The target is VapC, a ribonuclease of the kind that serves as the toxin in prokaryotic toxin-antitoxin systems. Its site is a largely helical surface, where a patch of nonpolar side chains lies among charged and polar ones. We follow a 65-residue minibinder as it is mutated step by step, comparing each variant with the parent sequence, the best design up to that point. Every structure and every judgment of binding here comes from prediction, and none from measurement.

Target sequence: MKYVVDANIILSGLIADSMTRRLLVELEDGLLTPAYVYDEIGAYTEMVSEKAGLSPVGVEELIELLFERIDVVPRPVVLDSLQEAARIMRNTDPDDAVYLAAAIERDAHLWSDDSDYDEQDAVPVARTDDIVERFEQQISEL

Starting binder: MSEEEQARIIREFIIRANKELKKLEKEKPEDSQELIDNKIFLFVLRKAIGDQALFDELYKEYVDN

In the starting model, the binder's Met1 and its first-helix residues Gln6, Ile9 and Ile10 gather around target Pro76, while binder Phe13 rests on target Leu79. From the binder's second helix, Phe41, Val44 and Leu45 all meet target Leu82, and the backbone of Ala48 hydrogen-bonds to target Arg75. Binder Asp37 and Lys47 form salt bridges with target Arg90 and Asp95, respectively.

In step 1, the binder is altered by F41V and G50Q, and its predicted grip is greatly loosened. In the parent sequence, Phe41 lies against target Leu82 and Gln83, while Gly50, in a binder loop, grazes target Asp39 and Arg75. The variant cannot be placed reliably on the target. Valine may be too short to replace the ring, or the loop may need glycine's flexibility.

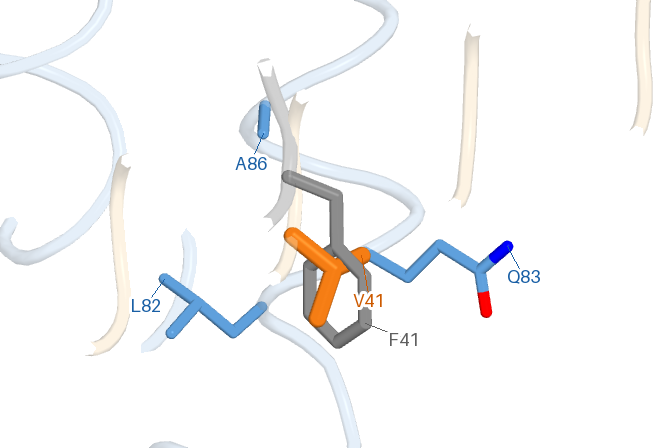
F41V is shown with the old side chain in gray, the new one in orange, and target Leu82, Gln83 and Ala86 in blue. The close-ups each come from a single predicted structure, whose polar contacts are dashed; the text goes by what most predictions agree on, which may be fewer bonds.

Following I10L and F41L in step 2, predicted affinity decreases sharply. Binder Ile10 had touched target Pro76, and Phe41 the target's Leu82 and Gln83, but now no dependable arrangement emerges. Both replacements are hydrophobic, which suggests that shape also matters at one or both positions.

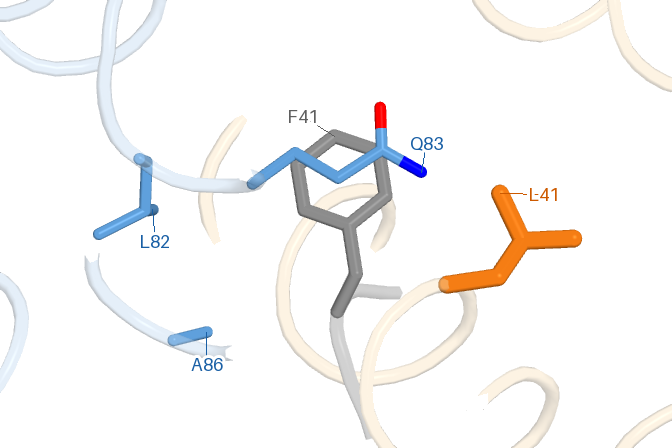
F41L is shown beside target Leu82, Gln83 and Ala86.

The computed verdict on step 3, F41M alone, is reduced binding. Methionine keeps the contact with target Gln83 but loses the one with Leu82. Because this is a single mutation, we can assign the loss to binder position 41, where a flexible chain probably covers the surface less well than a broad, flat ring.

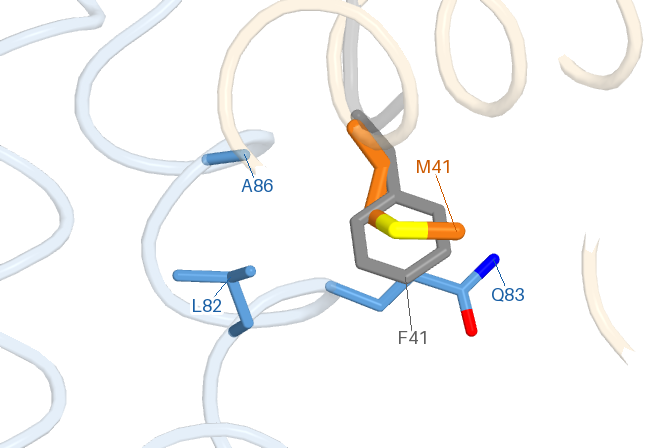
F41M is shown with target Leu82, Gln83 and Ala86.

Under I40L and F41W in step 4, modelled binding is far worse. Binder Ile40 had only brushed target Ala86 and Arg90, whereas Phe41 sat against the target's Leu82 and Gln83. Tryptophan may be too large for that spot, although the variant's placement is too uncertain to tell and I40L may contribute.

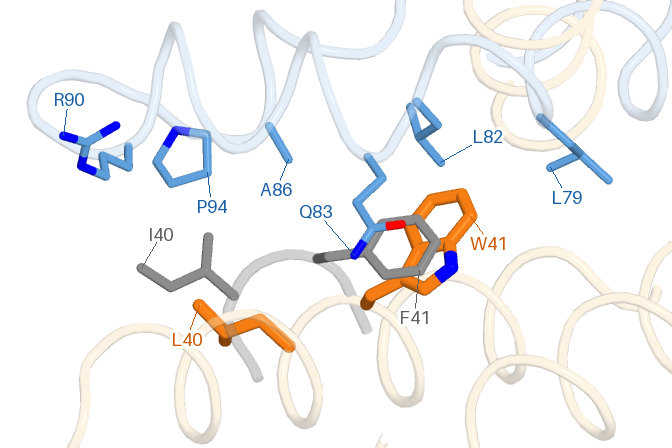
I40L and F41W are overlaid on the parent's pose, with target Leu79, Leu82, Gln83, Ala86, Arg90 and Pro94.

Step 5, E20Q with K47I, is predicted to be an improvement. Binder position 20, in the first helix, has no lasting target contact before or after. At position 47, lysine had leaned on target Tyr36 and paired with Asp95; isoleucine gives up the salt bridge and fits against target Tyr36, Pro94 and Asp95. Binder Ala48 also gains contact with target Leu82. Nonpolar packing can plausibly make up for an exposed charge pair, but this step cannot divide the credit. Both mutations enter the parent sequence.

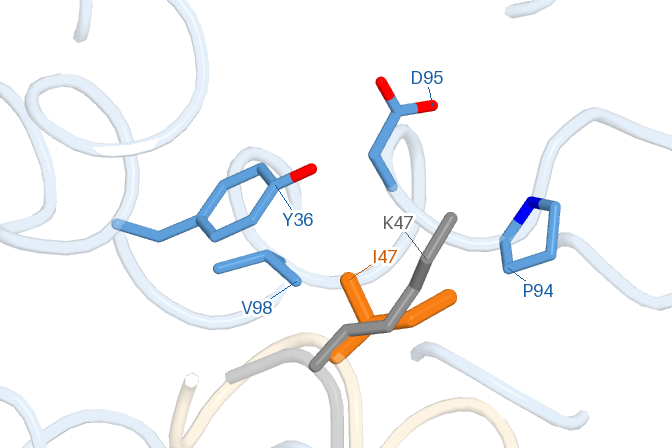
K47I is shown among target Tyr36, Pro94, Asp95 and Val98.

Step 6 alters the binder by I9M and F41S, and its modelled grip becomes much looser. Where the parent sets Ile9 on target Pro76 and Phe41 on target Leu82 and Gln83, the variant has no trustworthy placement. Small, polar serine would offer little of the ring's surface, making it the likelier cause.

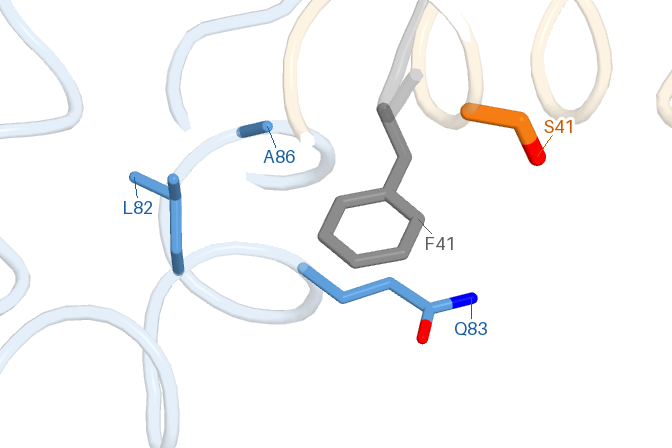
F41S is shown near target Leu82, Gln83 and Ala86.

After I9M and F13V in step 7, predicted affinity decreases relative to the parent sequence. These first-helix positions still touch target Pro76 and Leu79, respectively. Binder Leu45 and Ile49 now reach Leu79 as well, and binder Asp37 pairs with target Arg90, but binder Ala48 leaves target Leu82. Keeping a contact need not preserve its quality: valine may cover less of Leu79, though methionine could share the blame.

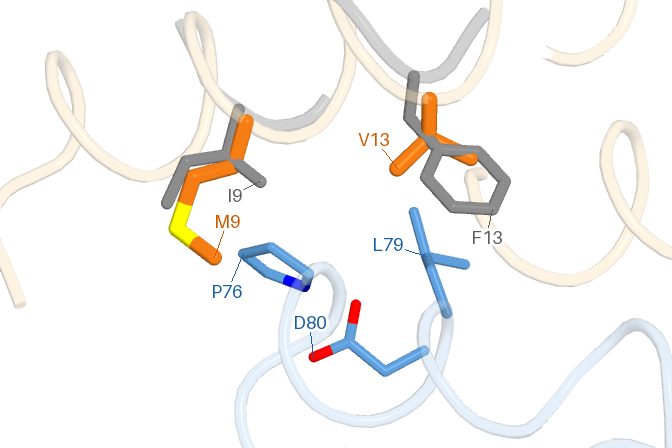
F13V and I9M are shown with target Pro76, Leu79 and Asp80.

For Q6R and V44A in step 8, the predicted verdict is reduced binding. Arginine stays on target Pro76, as glutamine did. Binder Val44 had contacts with target Leu82, Ala86 and Pro94, of which alanine keeps only Leu82. Elsewhere, binder Ala48 loses target Leu82 and binder Ile49 loses a backbone hydrogen bond to target Arg75, while binder Asp37 and Leu45 gain target Arg90 and Leu79. A reasonable inference is that valine's branches fill space that alanine leaves empty.

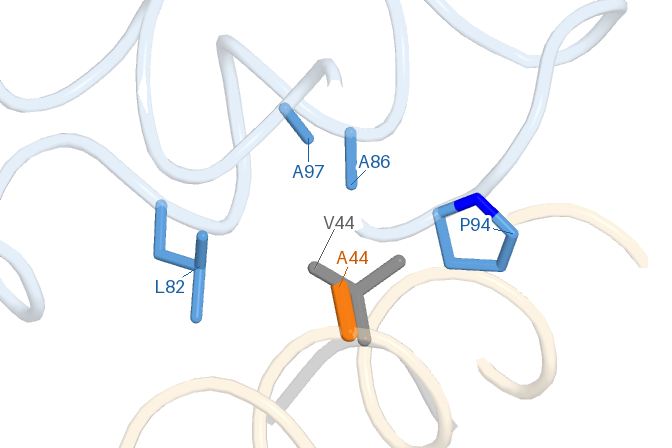
V44A is shown with target Leu82, Ala86, Pro94 and Ala97.

Under N38D and F41Y in step 9, computed binding is far worse. Binder Asn38 had skimmed target Gln83, which Phe41 also touches, and the variant yields no reliable complex. Tyrosine adds only a hydroxyl, but burying one without a partner is costly. That, or the new negative charge a helical turn away, could explain the result.

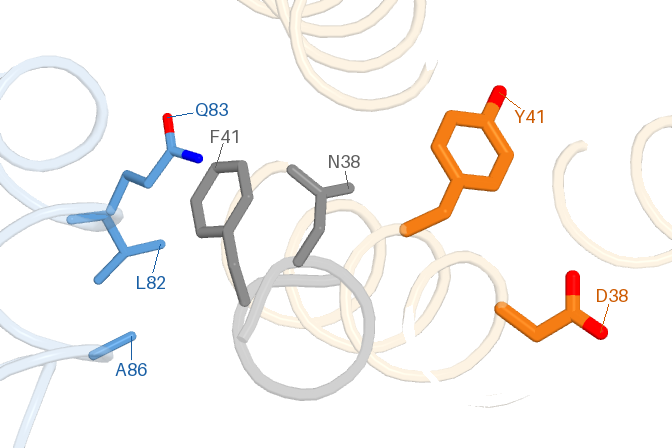
F41Y and N38D are overlaid on the parent's pose, with target Leu82, Gln83 and Ala86.

Step 10, E61K, is an expected improvement. This position in the binder's third helix makes no persistent target contact with either side chain. Binder Phe41 gains target Ala86, while binder Ile49 loses its backbone hydrogen bond to target Arg75. The contacts do not clearly explain the gain, although a charge reversal could act at a distance on this acidic target. Lys61 is carried forward.

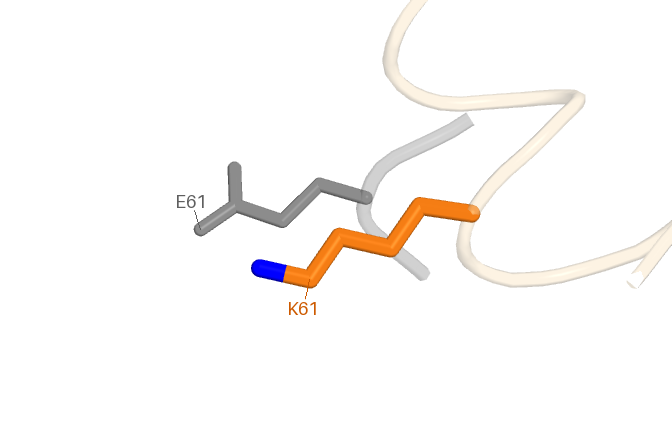
E61K is shown with no target residue near enough to draw.

In step 11, the binder is altered by L21F and N38F, and its predicted grip is tightened. Binder position 21, in the first helix, remains without steady target contact, and Phe38 only grazes target Gln83, as asparagine did. Binder Phe41 loses its contact with target Ala86. Again the contacts offer no explanation. Both mutations join the parent sequence.

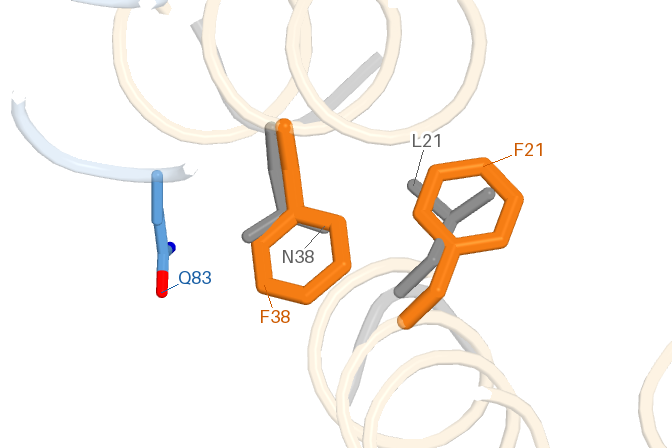
N38F and L21F are shown with target Gln83.

Following I47K in step 12, predicted affinity is roughly maintained. Restoring lysine gives up the packing against target Tyr36 and Pro94 but recovers the salt bridge to Asp95. Binder Val44 and Ala48 also lose target Ala97 and Leu82, respectively. Charge pairing and nonpolar packing appear to be worth about the same here, which cautions against crediting isoleucine alone for step 5. The parent sequence keeps Ile47.

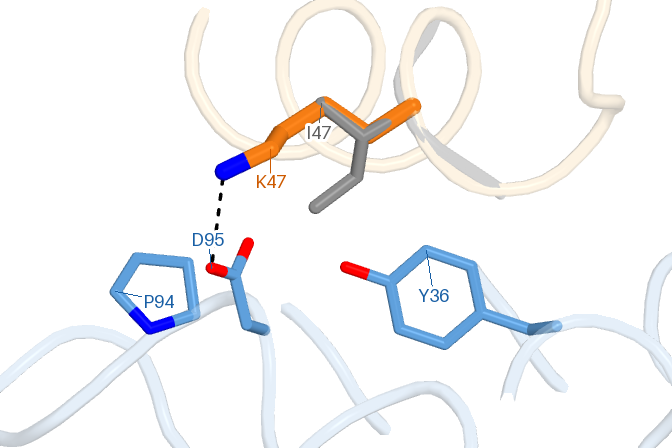
I47K is shown beside target Tyr36, Pro94 and Asp95.

The modelled verdict on I9V and Q33I in step 13 is essentially unchanged binding. The shorter valine still reaches target Pro76. In the binder's second helix, position 33 loses its faint touch on target Arg90, and Asp37 forms a salt bridge to that arginine. Both substitutions seem tolerated, but neither is kept.

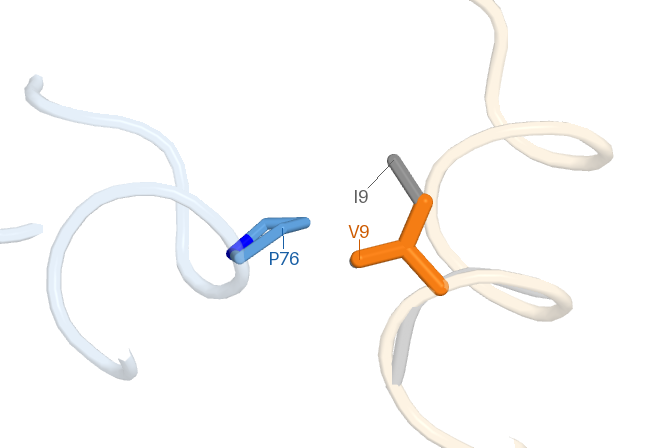
I9V is shown with target Pro76.

Under I47K and A48K in step 14, predicted binding is far worse. Binder Lys47 again pairs with target Asp95. At position 48, alanine's backbone hydrogen bond to target Arg75 and its contact with Leu82 disappear, and lysine lies against target Tyr36, Asp95 and Val98 instead. Binder Phe43 loses target Pro94 and binder Val44 loses target Ala86 and Ala97, although new contacts form elsewhere. Since I47K alone was about neutral, A48K is implicated, probably because a long, charged side chain disturbs a close approach between helix and target.

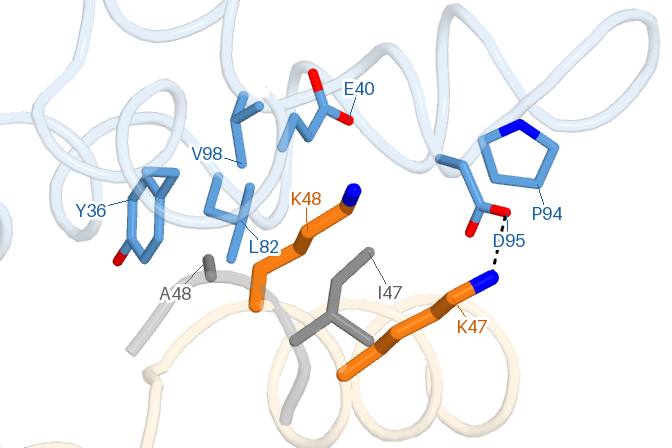
A48K and I47K are shown with target Tyr36, Glu40, Leu82, Pro94, Asp95 and Val98.

Step 15, F43K with A53E, is predicted to be a wash. Lysine touches target Pro94 just as the second helix's Phe43 did, perhaps through its hydrocarbon stem. Binder position 53, in the third helix, has no steady contact either way, and binder Ile40 gains target Arg90. The parent sequence stands.

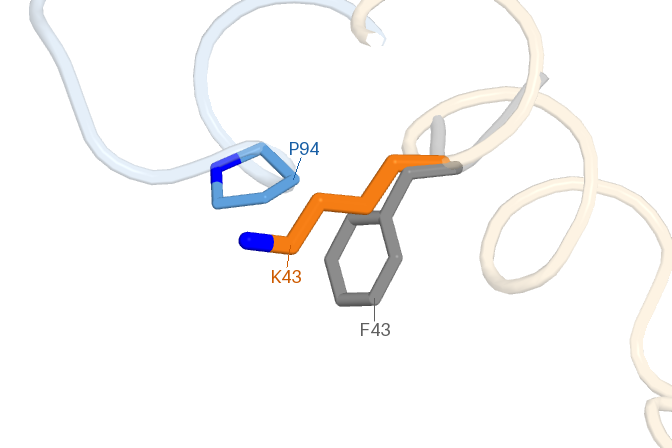
F43K is shown next to target Pro94.

In step 16, the binder is altered by F41N and I47Q, and its computed grip is greatly loosened. Polar amides replace both the ring on target Leu82 and Gln83 and the isoleucine on target Tyr36, Pro94 and Asp95, and no convincing complex results. Position 47 has already tolerated lysine, so suspicion falls mainly on F41N, though it is not isolated.

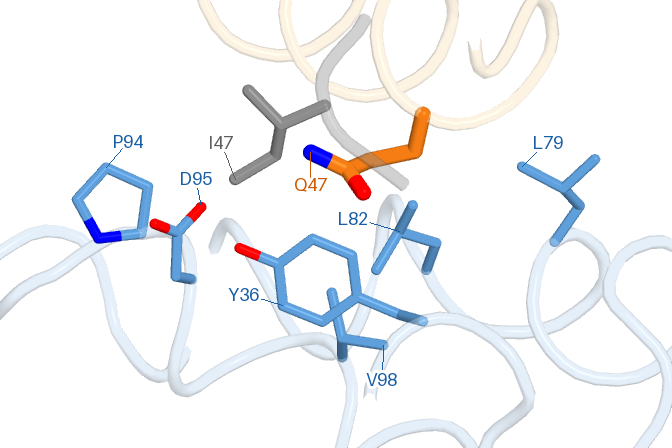
I47Q is shown with target Tyr36, Leu79, Leu82, Pro94, Asp95 and Val98.

The best design overall is the one from step 11, carrying E20Q, L21F, N38F, K47I and E61K. Its interface is modelled with confidence, and it is predicted to bind far better than the starting binder.

Final binder: MSEEEQARIIREFIIRANKQFKKLEKEKPEDSQELIDFKIFLFVLRIAIGDQALFDELYKKYVDN

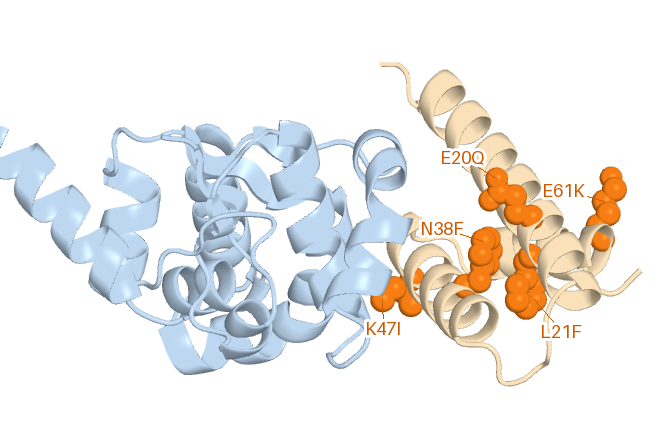
The whole final complex is shown with the target in pale blue, the binder in pale orange, and side chains that differ from the start as orange spheres.

What the predictions favor against VapC is a binder whose second helix fits closely over target Leu82, Gln83, Ala86 and Pro94. They favor phenylalanine at binder position 41: every variant that replaced it fared worse, although only methionine was tried alone. They also favor a branched valine at 44 and a small alanine at 48, whose backbone reaches target Arg75, with the unvaried Leu45 alongside. The binder's first helix adds nonpolar cover for target Pro76 and Leu79 through Ile9, Ile10 and Phe13.

There is more freedom at binder position 47, which accepts isoleucine or lysine, and apparently at 43, which accepts phenylalanine or lysine. Lys61 and the pairing of Phe21 with Phe38 are worth keeping for their predicted gains, despite little or no direct contact. The changes to avoid, on these predictions, are replacing Phe41, shrinking Phe13 or Val44, and putting a long, charged side chain in place of Ala48.